# Side-chain swaps in a nanobody against ribonuclease VapC

Target, ribonuclease VapC from Acidobacteriota: MSVGRKPSVSSPVVLDTSAIVALLDEEPGADLVRSVIFNAAISAVTLAEAYSILSKRGQDGIAALSEIRFAIEHVIPFTEDQAETAGALRGPTKHAGLSLGDRACIALAIALGVELYTADRIWATLNLPCTIKLIR

Starting nanobody, numbered sequentially along the chain: EVQLQESGGGLVQAGGSLRLSCAASGRTSSIFLMGWFRQAPGKEREFVAEIFLSSGRTYYADSVKGRFTISRDNAKNTVYLQMNSLKPEDTAVYYCAALNRDGTRVTYWGQGTQVTVSS

In silico complex, binder last:
């Protein structure tokens, strides 16, 4: 039987590509991402974007991302329901230039009902139907 | 199942040093990451340091870089946190964490050890 007090358990969170890049590049905000990464989920689309960035950086970048991937609790497939949500987000986000990949990440956070962690400040200005947490 | 036991906490004056230990026991062969987190009263738990066991790669929170060092003794399944130049803001309960992946990814936490830094 467990004895003594357990630490607080954070709610699951979604990370976008900029949060993953902050880990890879040790940018401001990386510490916050590391504080939550054990309870993090990412879209498979976000993972694809992270690997695409690594194709430009060689084998050391791939090894670092592989370790980060293992620390992330869940990689979530991009589903038809998420695709519908991502499509519906185009109009409200067009002026800010959010890509399909960005909207897929937002669609995941909406589907899970959880906070989305990002370095991209403009996301916090968009009145999105999920809570945006800036990592810096 | 993995059990984590922290030790080495205590009361120390500012500028002093402490060494925390975290011994892992049980099914330890698939642990791939161990680290330290801390939580002060009324604050969220925050990352302190971690070590990836295969690569040896380490990461530190900005607030502790240059003062804290994480290390591992593979033969003892133990990680250490050497804490130098301690400041009152380092006062917290320090928790060891381990990530195990043997089919299913599982996070294990220790019970915590108190570190108190007096001015």
């Amino acid at each position: 039987m467990s004895v003594g007090r357990k630490p607080s358990v954070s709610s699951p969170v979604v990370l976008d590509t900029s949060a993953i890049v902050a880990l890879l590049d040790e940018e401001p905000g990386a510490d916050l991402v590391r504080s939550v990464i054990f309870n993090a989920a990412i879209s498979a689309v976000t993972l694809a974007e992270a690997y695409s960035i690594l194709s430009k950086r060689g084998q050391d970048g791939i090894a670092a991302l592989s370790e980060i991937r293992f620390a992330i609790e869940h990689v979530i497939p991009f589903t038809e329901d998420q695709a519908e949500t991502a499509g519906a987000l185009r109009g409200p986000t067009k002026h800010a230039g959010l890509s399909l990949g960005d909207r897929a990440c937002i669609a995941l956070a909406i589907a899970l009902g959880v906070e989305l962690y990002t370095a991209d400040r403009i996301w916090a200005t968009l009145n999105l139907p999920c809570t945006i947490k800036l990592i810096r | 199942e993995v059990q984590l036991q922290e030790s080495g906490g205590g009361l120390v004056q500012a500028g002093g040093s402490l060494r925390l230990s975290c011994a892992a026991s049980g099914r330890t062969s698939s642990i791939f990451l161990m680290g330290w987190f801390r939580q002060a009263p009324g604050k969220e738990r925050e990352f302190v340091a971690e070590i990836f066991l295969s690569s040896g790669r380490t990461y530190y929170a900005d607030s502790v870089k240059g003062r804290f060092t994480i290390s591992r003794d593979n033969a003892k399944n133990t990680v250490y946190l050497q804490m130098n130049s301690l400041k009152p803001e380092d006062t917290a309960v320090y928790y060891c964490a381990a990530l195990n992946r043997d089919g299913t990814r599982v996070t294990y936490w220790g019970q915590g050890t108190q570190v108190t830094v007096s001015s």

All structures and binding outcomes here were predicted computationally, and none was measured experimentally.

## Phe32→Val, Tyr59→Glu, Arg101→Gly and Thr107→Asn

Together, Phe32→Val, Tyr59→Glu, Arg101→Gly and Thr107→Asn gave a large predicted loss against the starting nanobody, which remained the current lead. Binder Phe32 and Arg101 had rested on target Phe70, Tyr59 had lain against target Glu26 and Arg34, and Thr107 had grazed target Phe38. The variant could not be placed reliably, and no single swap could be blamed.

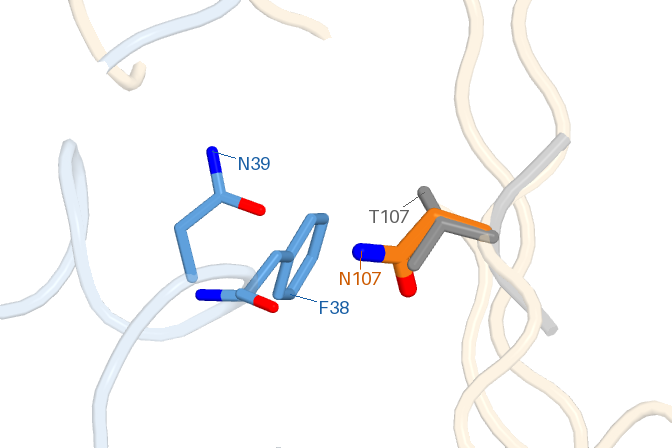
Thr107→Asn laid onto the earlier pose near target Phe38 and Asn39, with the old side chain gray, the new one orange and target residues blue. The close-ups each come from a single predicted structure, whose polar contacts are dashed; some don't hold up in repeat predictions, and the text doesn't count them.

## Thr58→Ile

Thr58→Ile, in CDR2, scored far above the starting nanobody and became the current lead. Neither side chain made lasting contact with the target. Elsewhere, binder Arg57 gained packing against target Glu67, and binder Arg105 against target Ile72. The effect was probably indirect, perhaps because isoleucine steadied the strand carrying Arg57 and Tyr59.

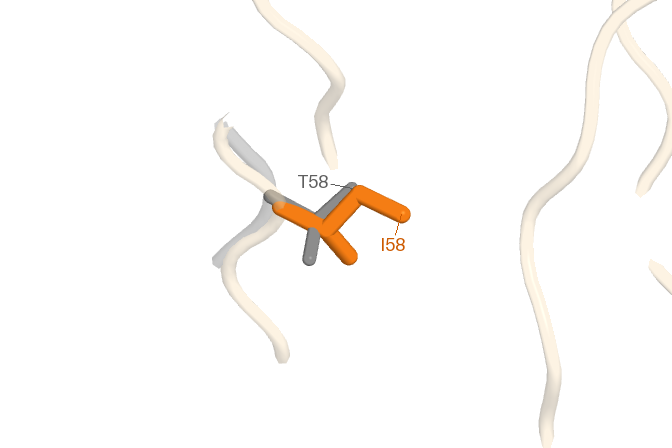
Thr58→Ile, with no target residue close enough to be drawn.

## Leu33→Ile, Glu50→Trp, Tyr59→Arg and Arg105→Leu

Combining Leu33→Ile, Glu50→Trp, Tyr59→Arg and Arg105→Leu was predicted to impair binding severely, and no dependable complex emerged. Tryptophan could not replace binder Glu50's salt bridge to target Arg34, nor could leucine supply Arg105's side-chain hydrogen bonds to the target backbone. The contacts of Leu33 with target Phe38 and of Tyr59 with target Glu26 and Arg34 were also at stake, so the cause was unresolved.

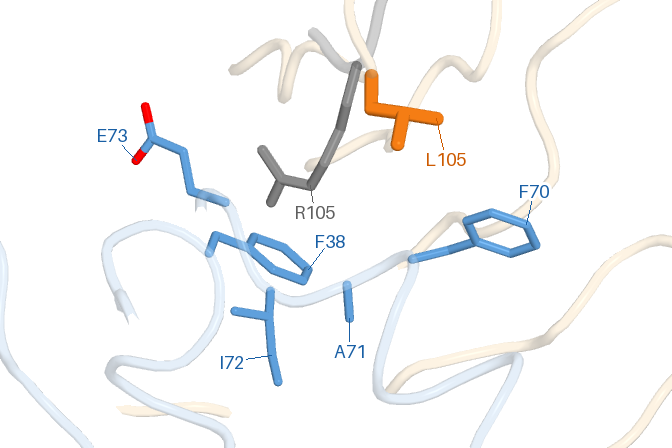
Arg105→Leu laid onto the earlier pose, with target Phe38 and Phe70 through Glu73.

## Phe52→Arg

Predicted affinity was far lower with Phe52→Arg than in the current lead. The CDR2 phenylalanine had lain against Glu67 on a target helix. Although arginine might have paired with that glutamate, the variant had no reliable pose, suggesting that the ring mattered more here than complementary charge.

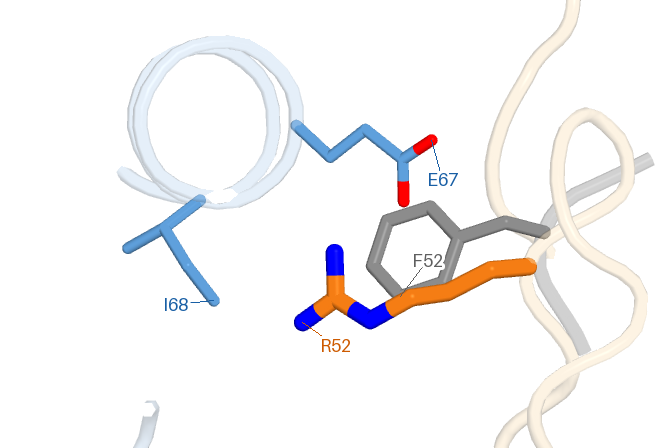
Phe52→Arg, with target Glu67 and Ile68.

## Tyr59→Arg

On its own, Tyr59→Arg caused a large predicted loss. The CDR2 tyrosine had packed against target Glu26 and Arg34, whereas the variant's placement was uncertain. Arginine may have been repelled by Arg34, besides lacking the ring. This swap could have sufficed to explain the earlier combined loss that included it.

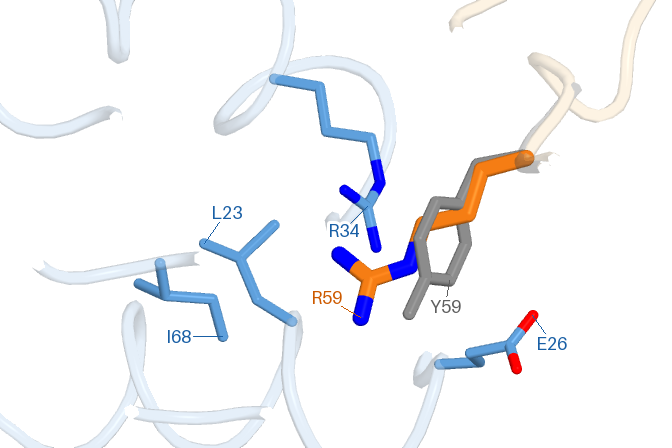
Tyr59→Arg laid onto the earlier pose, with target Leu23, Glu26, Arg34 and Ile68.

## Phe52→Ile

The Phe52→Ile design scored far below the current lead. Isoleucine still touched target Glu67, but binder Arg57 lost its packing there. Binder Arg105 also lost hydrogen bonds to the backbone of target Phe38 and Ala71 and approached the like-charged target Arg69. Hydrophobicity alone seemed unable to replace a broad, flat ring.

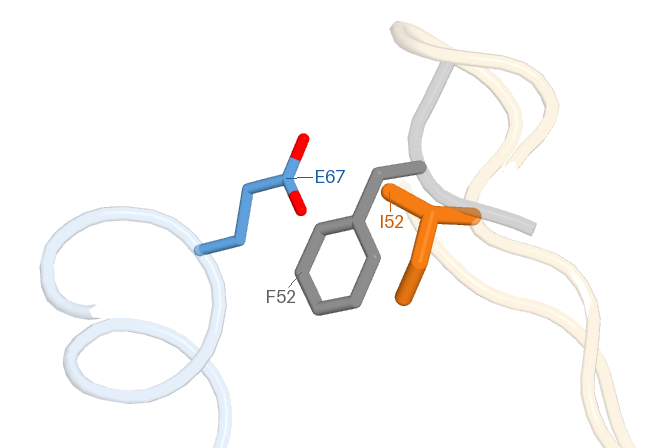
Phe52→Ile, with target Glu67.

## Arg105→Lys

Arg105→Lys, in CDR3, was predicted to be deleterious. Arginine had hydrogen-bonded to the backbone of target Phe38, Phe70 and Ala71 while lying against Ile72 and Glu73. Lysine instead bonded to the Ile72 backbone and sat near positively charged target Arg69. The site apparently favored the branched guanidinium group, which can bridge backbone carbonyls, over positive charge alone.

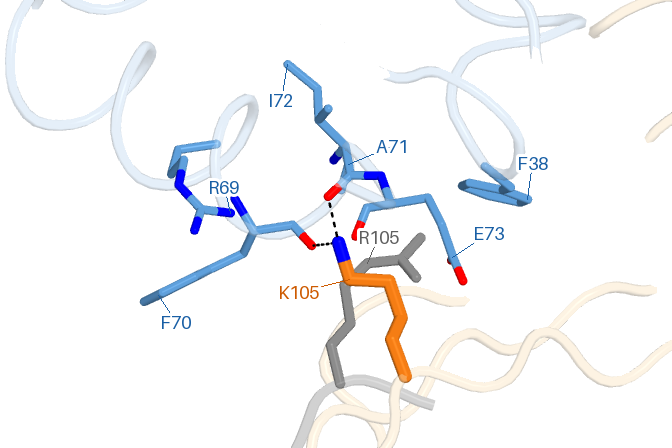
Arg105→Lys, with target Phe38 and Arg69 through Glu73.

## Arg57→His

With Arg57→His, predicted affinity was lower than in the current lead. The CDR2 arginine had both packed against target Glu67 and formed a salt bridge with it. Histidine offered only a hydrogen bond, probably a weaker substitute because its side chain is shorter and mostly uncharged.

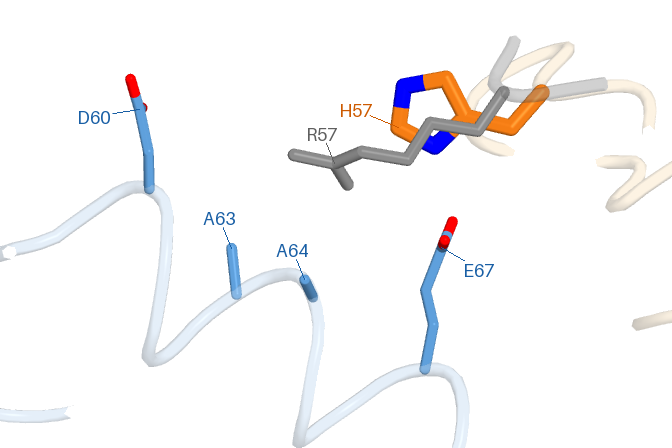
Arg57→His, with target Asp60, Ala63, Ala64 and Glu67.

## Phe32→Gly, Ser55→Gln, Tyr59→Asp and Leu99→Trp

The design carrying Phe32→Gly, Ser55→Gln, Tyr59→Asp and Leu99→Trp scored far below the current lead and had no trustworthy pose. It removed the binder rings facing target Phe70 and Arg34 and altered Ser55, a hydrogen-bond partner of target Glu67. It also added bulk where Leu99 had met target Phe38 and Ala71. These effects could not be separated.

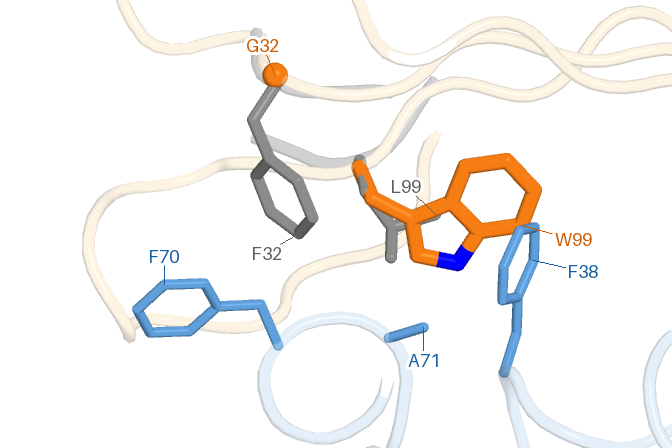
Leu99→Trp and Phe32→Gly laid onto the earlier pose, with target Phe38, Phe70 and Ala71.

## Leu33→Ala

Leu33→Ala, in CDR1, was predicted to impair binding greatly. Leucine had packed against Phe38 in a target loop, and the alanine variant could not be positioned with confidence. A methyl group was probably too short to cover that aromatic ring.

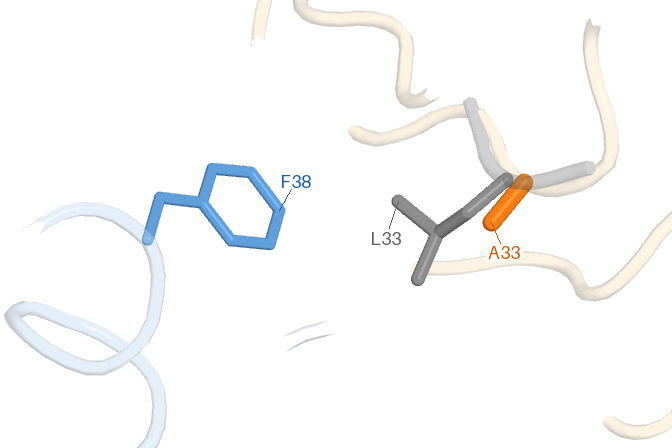
Leu33→Ala laid onto the earlier pose, with target Phe38.

## Leu33→Met

Leu33→Met gave a predicted loss, though a smaller one than alanine. Methionine kept the contact with target Phe38. Binder Arg105 gained packing against target Ala71, while binder Arg57 lost its packing against target Glu67. Nonpolar bulk seemed to preserve the pose, with branched leucine perhaps fitting better than flexible methionine.

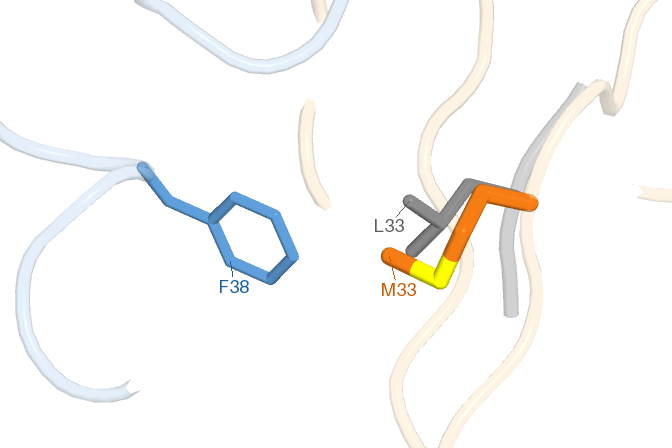
Leu33→Met, with target Phe38.

## Tyr59→Asn

Predicted affinity was much lower after Tyr59→Asn, and the binding mode became uncertain. Asparagine is polar and neutral like tyrosine, but probably too small to reproduce its packing against target Glu26 and Arg34. Charge repulsion therefore could not account for every loss at this position.

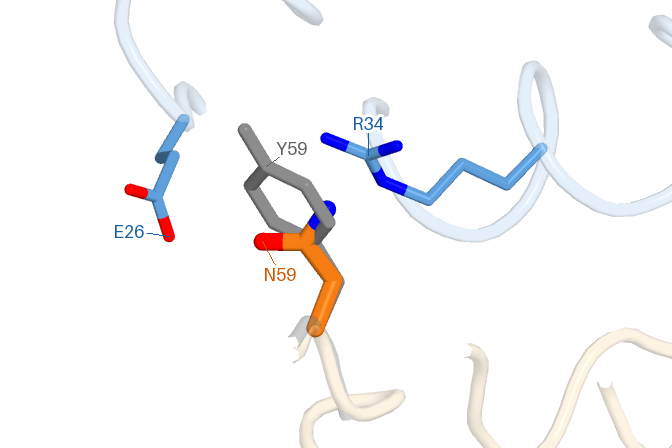
Tyr59→Asn laid onto the earlier pose, with target Glu26 and Arg34.

## Phe32→Asn, Ser55→Ile, Leu99→Asp and Thr107→Val

As a group, Phe32→Asn, Ser55→Ile, Leu99→Asp and Thr107→Val were predicted to be strongly deleterious, leaving no reliable complex. Binder Phe32 had touched target Phe70, and Thr107 target Phe38. Isoleucine lacked Ser55's hydroxyl for bonding to target Glu67, while aspartate put a charge in Leu99's nonpolar site beside target Phe38 and Ala71. The latter changes were plausible causes, but neither was isolated.

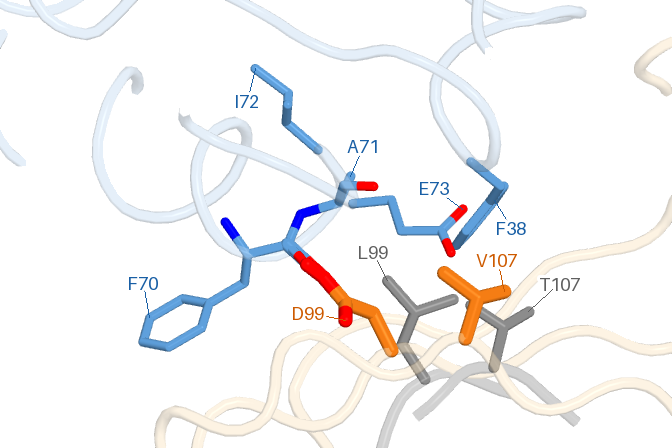
Leu99→Asp and Thr107→Val, with target Phe38 and Phe70 through Glu73.

## Tyr59→Trp

Tyr59→Trp scored far below the current lead and yielded no well-defined pose. Retaining an aromatic ring beside target Glu26 and Arg34 was thus insufficient. Together with the arginine and asparagine results, this suggested a need for tyrosine's particular size and shape, and possibly its hydroxyl.

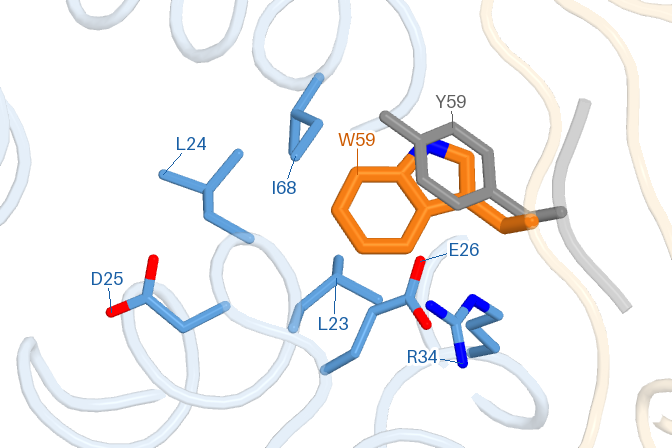
Tyr59→Trp laid onto the earlier pose, with target Leu23 through Glu26, Arg34 and Ile68.

## Phe52→His

A large predicted loss followed Phe52→His. Histidine kept the packing against target Glu67 and added a hydrogen bond to it. However, binder Arg57 lost packing there, and binder Arg105 lost its bonds to the backbone of target Phe38 and Phe70 while nearing target Arg69. The smaller, more polar ring apparently supported the surrounding interface less well.

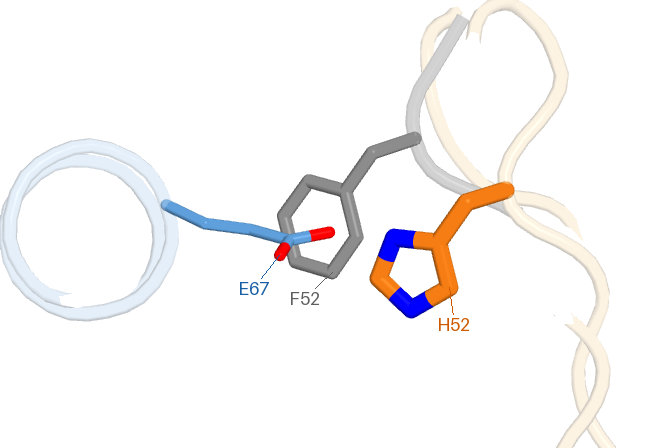
Phe52→His, with target Glu67.

## Arg101→Glu

Arg101→Glu, in CDR3, was predicted to impair binding. Arginine had rested against target Phe70, which glutamate only brushed. Binder Arg57 lost packing against target Glu67, and binder Arg105 lost bonds to the backbone of target Phe38 and Ala71. These shifts may have mattered more than the charge reversal itself.

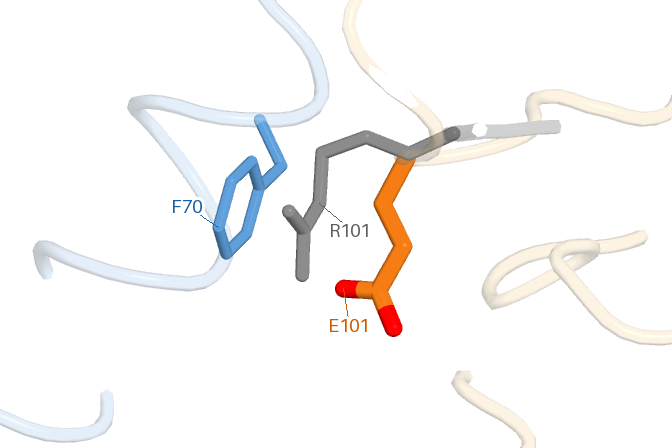
Arg101→Glu, with target Phe70.

## Thr107→Val

Alone, Thr107→Val was predicted to be beneficial, and this design became the current lead. Both CDR3 side chains contacted target Phe38, but valine replaced a hydroxyl with a methyl group, probably a better partner for the ring. The gain came although binder Arg57 and Arg105 lost packing against target Glu67 and Ile72, respectively, so those contacts were not essential. The earlier combined loss involving this swap had concealed its value.

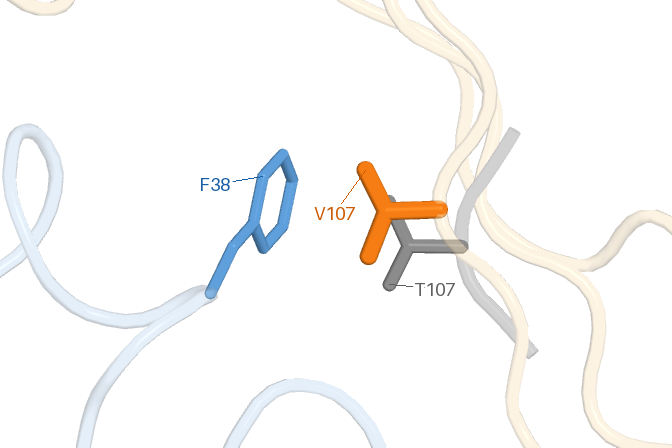
Thr107→Val, with target Phe38.

## Phe32→Lys, Phe52→Trp, Ser54→Glu and Arg101→Asp

Adding Phe32→Lys, Phe52→Trp, Ser54→Glu and Arg101→Asp produced a predicted gain over the current lead, and all were kept. Binder Trp52 retained the contact with target Glu67 and extended to Phe70 and Ala71. Lys32 gave up phenylalanine's contact with target Phe70, Asp101 maintained arginine's, and position 54 made no lasting contact before or after. Binder Leu99 shifted from target Phe38 to Phe70, Arg57 regained packing against target Glu67, and framework Tyr95 reached target Pro7. The larger ring at 52 was a plausible contributor, but no swap could be credited individually.

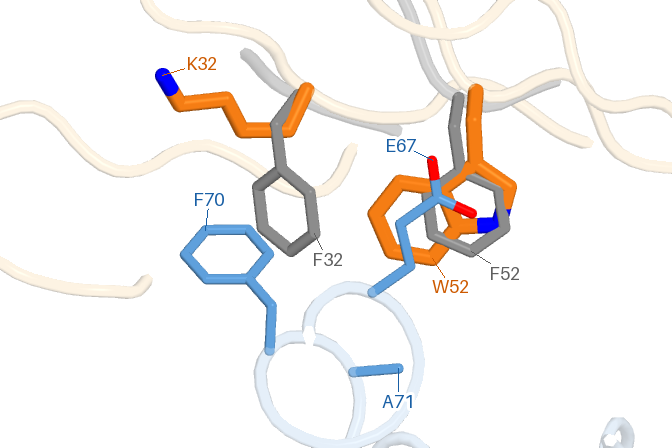
Phe52→Trp and Phe32→Lys, with target Glu67, Phe70 and Ala71.

## The resulting nanobody

The best design carried Phe32→Lys, Phe52→Trp, Ser54→Glu, Thr58→Ile, Arg101→Asp and Thr107→Val. Its predicted affinity was far higher than that of the starting nanobody, and its interface was modelled with confidence.

Final sequence: EVQLQESGGGLVQAGGSLRLSCAASGRTSSIKLMGWFRQAPGKEREFVAEIWLESGRIYYADSVKGRFTISRDNAKNTVYLQMNSLKPEDTAVYYCAALNDDGTRVVYWGQGTQVTVSS

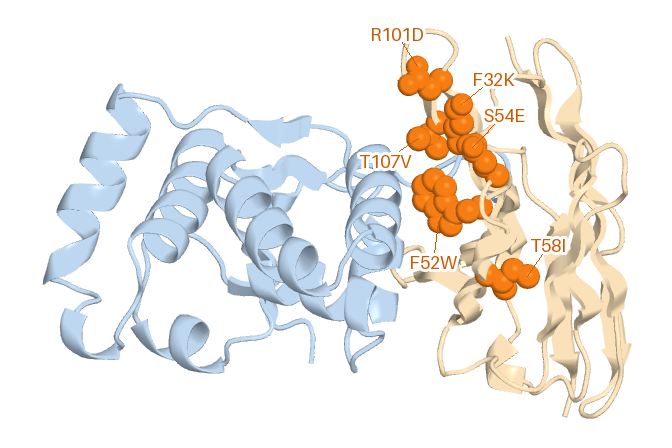
The whole final complex, with the target pale blue, the binder pale orange and side chains differing from the start as orange spheres.

## What the target favors in a binder

The predictions favored nonpolar cover for target Phe38, supplied by binder Leu33, Val107 and framework Phe37 and Trp109. Along the target helix bearing Glu67, Phe70 and Ala71, they favored a large aromatic side chain at binder position 52 and a salt bridge from Arg57 to Glu67. Arginine suited position 105, where it bonded to the target backbone at Phe70 and Ala71.

Beside target Glu26 and Arg34, tyrosine outperformed every alternative tried at binder position 59. Isoleucine was favored at 58 despite making no steady contact. Binder Glu50's salt bridge to target Arg34, Ser55's hydrogen bond to target Glu67 and Leu99's nonpolar contact were retained, though never tested singly.

The predictions argued against replacing Tyr59, using alanine or methionine at 33, putting arginine, isoleucine or histidine at 52, or substituting histidine for Arg57 or lysine for Arg105. Position 101 was less clear, since glutamate alone was unfavorable while aspartate was accepted alongside other swaps.